The target was an ankyrin repeat-containing domain protein from Aspergillaceae.

Target sequence: MDVLPPPDYPPINPSEHPQIPTRTPHATLEILQALCIRGDVQTFREILDSPLSSSERIDICDFYGTMIQVIKRNDAQFIRELLNRGLPMDPRYALEAIKVQGKDALEAFLEYSYAVTDEEMTAWLLDPGADLTSLSLAVESAPITVIHLMLSRGGNVQRGQLLHHAIERRSDTIEVLGLLIEKGALINSAMYEDYPSWALFHFMGLGTPLHKAAELGKMDVIRYLTSKGASQSIKDANSRTAIECAHMSN

Starting nanobody, numbered sequentially along the chain: QVQLVESGGGMVQPGGSLRLSCAASGFFLRGYSMSWVRRAPGKGPEWVSYISPFGRIIIYADSVKGRFTISRDNAKNTLYLQMNSLKPEDTALYYCARHDYYDPNELDYWGQGTQVTVSS

Computed backbone of the complex, before any changes:
Amino acid sequence: MDVLPPPDYPPINPSEHPQIPTRTPHATLEILQALCIRGDVQTFREILDSPLSSSERIDICDFYGTMIQVIKRNDAQFIRELLNRGLPMDPRYALEAIKVQGKDALEAFLEYSYAVTDEEMTAWLLDPGADLTSLSLAVESAPITVIHLMLSRGGNVQRGQLLHHAIERRSDTIEVLGLLIEKGALINSAMYEDYPSWALFHFMGLGTPLHKAAELGKMDVIRYLTSKGASQSIKDANSRTAIECAHMSN
Amino acid sequence: QVQLVESGGGMVQPGGSLRLSCAASGFFLRGYSMSWVRRAPGKGPEWVSYISPFGRIIIYADSVKGRFTISRDNAKNTLYLQMNSLKPEDTALYYCARHDYYDPNELDYWGQGTQVTVSS
């Protein structure tokens, strides 16, 4: 579904967008951010551990956005450095790691989250809700090796509409579906069956994986799902079977 | 469709309190950083407060620090701003705003705002 354009009023000119203030002195922050971007963790450590740096008010939270650049370089060592110094975990970090196919970065976030018993972040990584999460995005677009990593660390295939996301893939669709089904994904679950998700999205058709494959016209996926026990009799929120959705999509 | 609906504004005397709410629909709040932004008469927008997706980073403009508290209830898909010790200079139209998922310096959605008027 296309996002509706924002209301015309009140306009916030892009040049008027609020700036989140930083607490680290500007010159020091520029130096440290450049080290993050270059990957020079050794110099970064030396500056932060220096006795002279105690007179500079360095706030690790000022690197909240800079972590994205570190993730884009798949630099697990620097990721661990920022986390160990207290930069808070954020759901964006895992999603960025998946986007750039950064397996080392993702593994660093998984390992850290378990080590410090960050249940909220671990759930974000491995127990997706009804919408875009780390595991659901990975299932939709990541290499199968990244998906294997997340599932081996306890990724929850029972939630997050993972079979529906797999069907959106441009490649390796059947391989990923097979992996998810092998791990116990429920082939006949309708999209957004939990009430909070349904309340937000019920206006969509919300069918089973077979409905999704039919809507997209992916005949090889339809045959595969059927061979694995997908029911052709289940109706979506609009009282249509998957076959009826295929006819509407053609 | 993404929607943000602010409520809880009103008229209050100096020193009073108000609690603003922002109900989100069409998306899950927990994946997004959120801000409160205000626009006083005759002025441009002023950033008031920021909260990260898990609520672990919270930042306030100096002008409201110690008086305002931002919070979120991701289970209820709602953002809040508790405003205490209100002053006449807090009079403004208050918006909740969603930061873009991929570019956190961009605001991609905001509501119509709720008016706060502080007068004696």

The structures and binding effects described here may be plausible, but all were computed rather than measured.

The first variant changed the binder's G to L at position 31 (CDR1), S to N at position 52 (CDR2) and H to Q at position 99 (CDR3). The old residues only grazed the target: G31 at W124, S52 at Y64 and D90, and H99 at I20. By the model, this variant was more likely to bind, and its edits were kept. L31 packed against target L95 and W124, N52 rested on target Y64, and Q99 had no stable contact. Covering a hydrophobic patch with leucine plausibly helped, though its effect was not isolated.

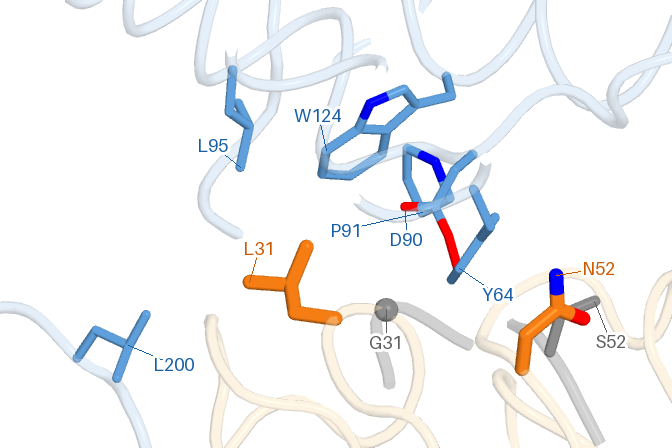
G to L at position 31 and S to N at position 52, with old side chains gray, new ones orange, and target residues including Y64, L95 and W124 blue. Dashes in these pictures mark polar contacts in a single prediction; only those that persist from model to model count as bonds in the text.

Next came I to V at position 57 in CDR2, where isoleucine lay against target C61, Y64 and P88. The variant was far less likely to bind than the best design so far, according to the model, and was dropped. It could not be placed reliably on the target, so contacts did not explain why losing a methyl group mattered so much.

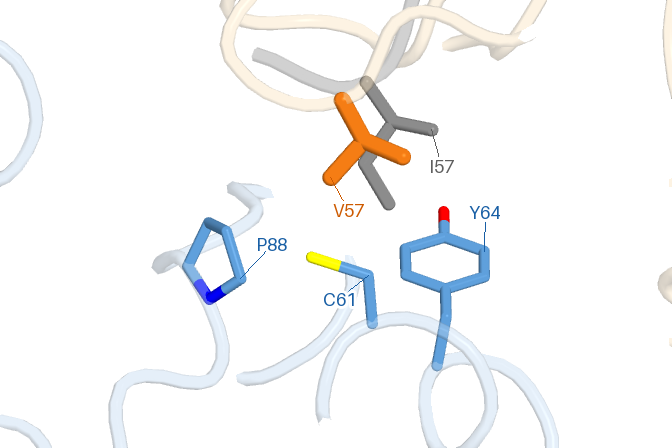
I to V at position 57, with target C61, Y64 and P88.

In CDR1, S to D at position 33 replaced a serine that brushed target Y64 and R92. The model judged binding more likely, making this the best design so far. D33 formed a salt bridge with target R92, which apparently outweighed the cost of sitting near the target's negatively charged D90.

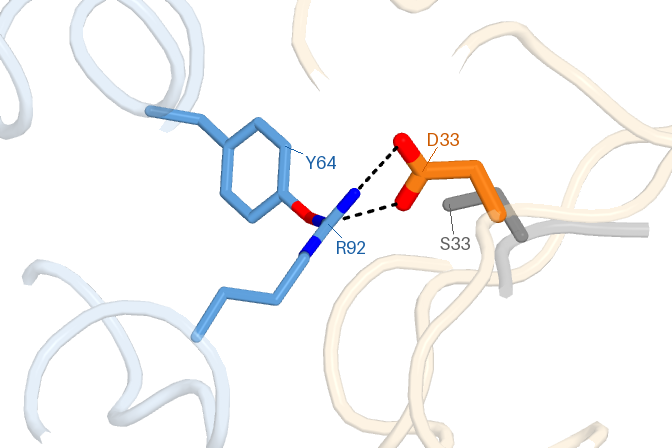
S to D at position 33, with target Y64 and R92.

Another variant combined R to I at position 30 (CDR1), Y to L at position 50 (CDR2) and L to I at position 107 (CDR3). R30 had touched target W124, paired with D131 and hydrogen-bonded to the L132 backbone. Y50 had leaned on target I20, while L107 met target H17 through packing and a backbone hydrogen bond. This combination was predicted to be more likely to bind and was carried forward. I30 and L50 kept the packing on target W124 and I20, and I107 moved onto target P18. Binder Y101 also gained hydrogen bonds to target Y64 and E96. A better-seated CDR3 may have offset the lost arginine contacts, but no single edit could be credited.

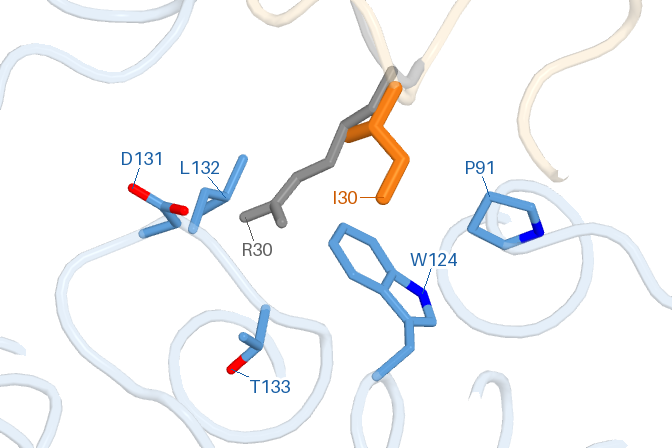
R to I at position 30, with target residues including W124, D131 and L132.

R to F at position 56 replaced a CDR2 arginine that rested on target P88 and formed salt bridges with D118 and E120. Binding became far less likely in the model, and the edit was discarded. F56 packed against target P88 and D118, but a neutral ring cannot pair with carboxylates, which probably explained the loss.

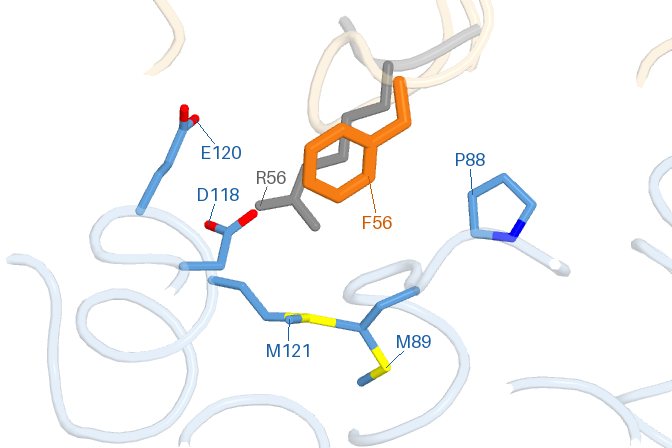
R to F at position 56, with target residues including P88, D118 and E120.

The next edits were F to N at position 28 in CDR1, L to G at position 31 and I to L at position 107. On the target, F28 had covered L132, L31 had covered L95 and W124, and I107 had touched P18. The model made this variant far less likely to bind, so it was set aside. N28 still reached target L132 and L107 regained its backbone bond to target H17, but G31 only skimmed the surface. Reduced hydrophobic packing was a likely contributor.

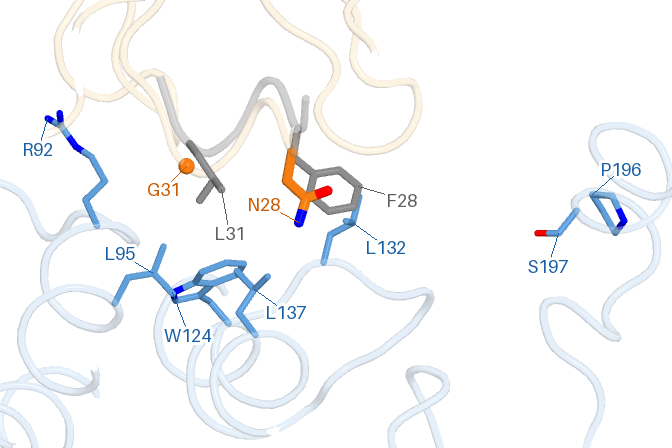
F to N at position 28 and L to G at position 31, with target residues including L95, W124 and L132.

N to S at position 105 altered a CDR3 residue in faint contact with target P18 and I20. By the model, binding was about as likely as before, and the best design so far stayed unchanged. S105 made a backbone hydrogen bond to target H17, which seemingly added little.

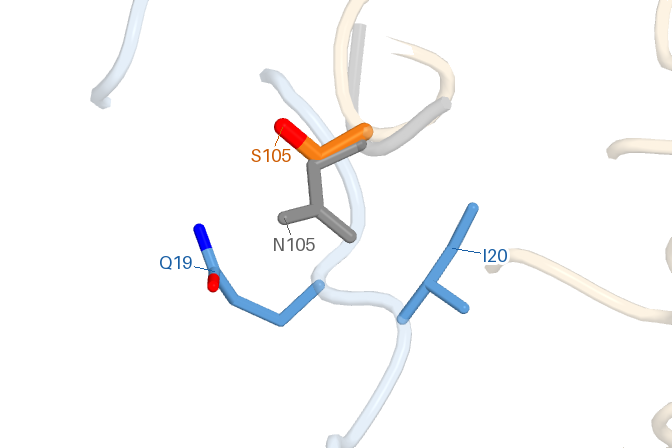
N to S at position 105, with target Q19 and I20.

I to F at position 30 and D to Q at position 33 came together with P to A at position 53 in CDR2. I30 had touched target W124, D33 had paired with target R92, and P53 had sat against target D90, P91 and R92. The result was far less likely to bind by the model and was not kept. No dependable pose emerged, so losing aspartate's charge or proline's rigidity remained only possible explanations.

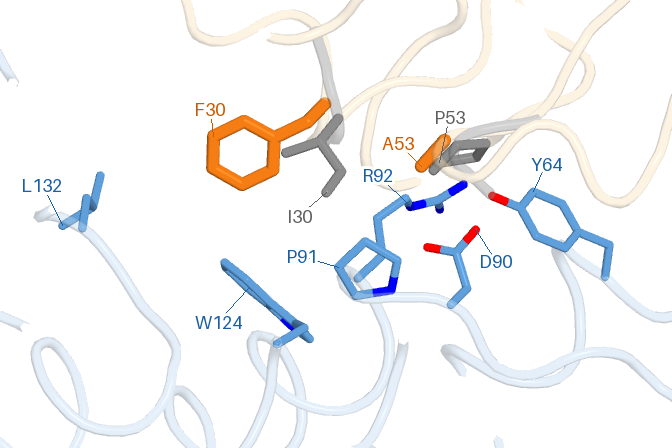
P to A at position 53 and I to F at position 30, with target residues including P91, R92 and W124.

Then came F to N at position 28, I to R at position 30 and Y to D at position 102 in CDR3. F28 and I30 had contacted target L132 and W124, respectively. Y102 had packed against target I68 and E96 and hydrogen-bonded to E96 and K99. The model found binding less likely, and the edits were dropped. The binder shifted, with R30 still on target W124 but N28 and D102 lacking lasting contacts. Binder Y101 also let go of target E96. A short, acidic side chain at 102 may have been a poor neighbour for that glutamate.

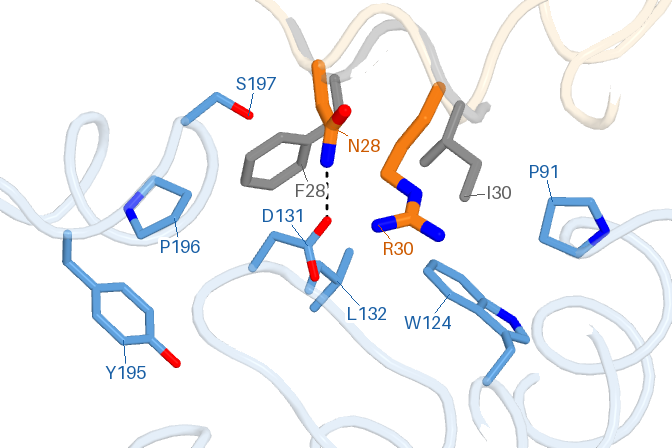
F to N at position 28 and I to R at position 30, with target residues including W124, D131 and L132.

A further variant carried S to Y at position 35 in CDR1, plus Y to R at position 102 and E to Q at position 106 in CDR3. S35 and E106 had lightly touched target I20 and H17, respectively, while Y102 engaged target I68, E96 and K99. Predicted to be far less likely to bind, it was discarded. The pose moved, none of the new residues held a contact, and the binder's framework residues V37 and W47 lost packing on target P18, I20 and P21. Extra bulk at 35 or the missing tyrosine at 102 could have unseated it.

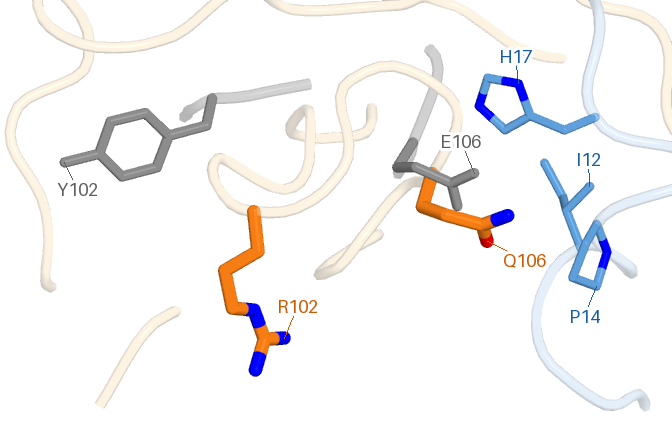
Y to R at position 102 and E to Q at position 106, with the old binder overlaid on the new pose beside target I12, P14 and H17.

F to I at position 54 in CDR2 was tried with R to S at position 56 and E to Y at position 106. F54 had nestled among target M89, D90, P91, E120, M121 and W124. R56 had paired with target D118 and E120, and E106 had grazed target H17. By the model, binding was far less likely, leaving the best design so far in place. I54 reached only target P91 and S56 only target P88. New packing of Y106 on target H17 apparently could not compensate for the lost ring and salt bridges.

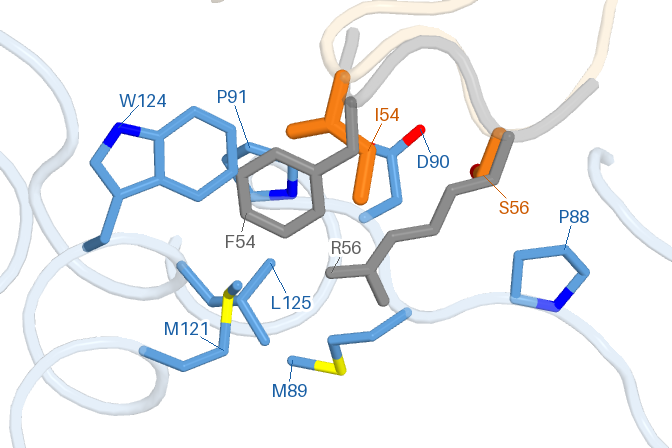
F to I at position 54 and R to S at position 56, with target residues including P88, P91, M121 and W124.

The following variant made L to G at position 31, D to E at position 33 and N to Y at position 105. L31 had covered target L95 and W124, D33 had paired with target R92, and N105 had skimmed target P18 and I20. It came out far less likely to bind in the model and was rejected. In a shifted pose, E33 kept the salt bridge, while Y105 packed on target Y64 and G65 and hydrogen-bonded to D62, G65 and T66. Losing the leucine's packing may have outweighed those additions.

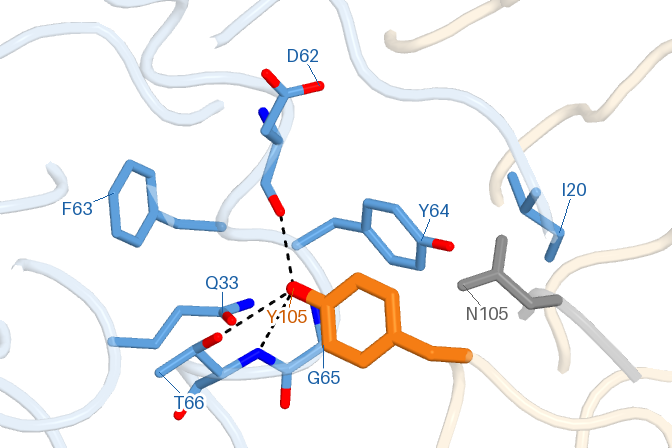
N to Y at position 105, with target residues including D62, Y64, G65 and T66.

F to N at position 54, R to H at position 56 and Y to R at position 101 in CDR3 were made together. F54 had occupied the target's patch around P91 and W124, and R56 had paired with target D118 and E120. Y101 had contacted target Y64, R92 and E96. The model rated binding far less likely, and nothing was retained. The pose was too uncertain to interpret, although an arginine at 101 might have been repelled by target R92.

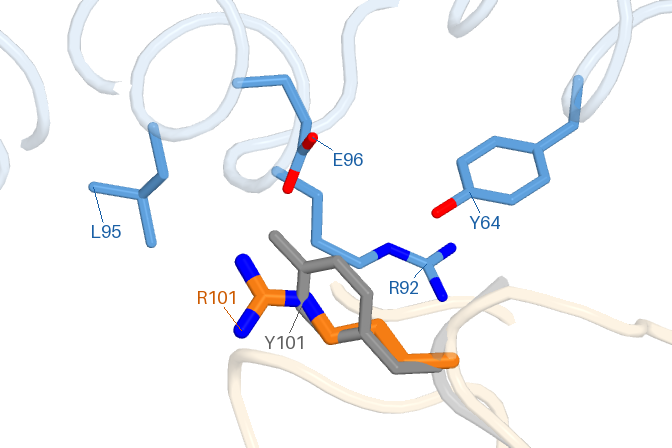
Y to R at position 101, with the variant overlaid on the earlier design's pose beside target Y64, R92, L95 and E96.

D to Y at position 33 replaced the aspartate that paired with target R92 close to D90. This variant was far less likely to bind, by the model, and was dropped. Y33 packed against target Y64 and R92, while binder F28 and L31 lost their packing on target L132 and W124, respectively. The ring removed the salt bridge and probably also disturbed CDR1.

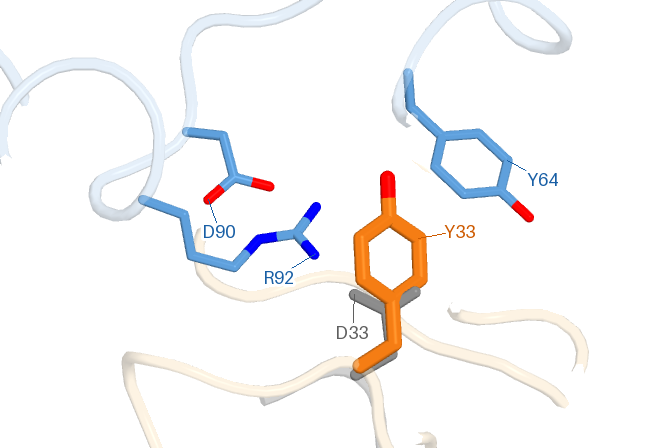
D to Y at position 33, with target Y64, D90 and R92.

The overall best design was the fourth variant, which differed from the start by carrying I30, L31, D33, L50, N52, Q99 and I107. By the model, it was far more likely to bind than the starting nanobody, with moderate confidence in the predicted interface.

Final sequence: QVQLVESGGGMVQPGGSLRLSCAASGFFLILYDMSWVRRAPGKGPEWVSLINPFGRIIIYADSVKGRFTISRDNAKNTLYLQMNSLKPEDTALYYCARQDYYDPNEIDYWGQGTQVTVSS

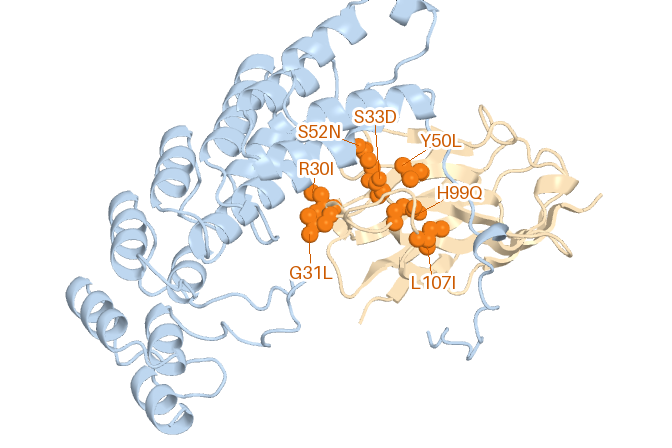
The whole final complex, with the target pale blue, the binder pale orange and side chains that differ from the start as orange spheres.

The predictions most clearly favored three binder residues tested by single edits: aspartate at 33 facing target R92, arginine at 56 facing target D118 and E120, and isoleucine at 57 against target C61 and P88. Combined edits gave weaker support to leucine at 31 on target L95 and W124, an aromatic ring at 54 on the patch around target P91 and M121, and tyrosines at 101 and 102 to pack and hydrogen-bond around target E96. Hydrophobic binder residues at 37, 47, 50 and 107 covered the target loop containing P18, I20 and P21.

The predictions argued against replacing the charges at 33 or 56 with aromatic rings, or shortening 57 to valine. Less directly, they disfavored shrinking 31 or 54 and putting charged residues at 101 or 102. Extra contacts at 105 or 106 did not rescue predicted binding when the central ones were lost.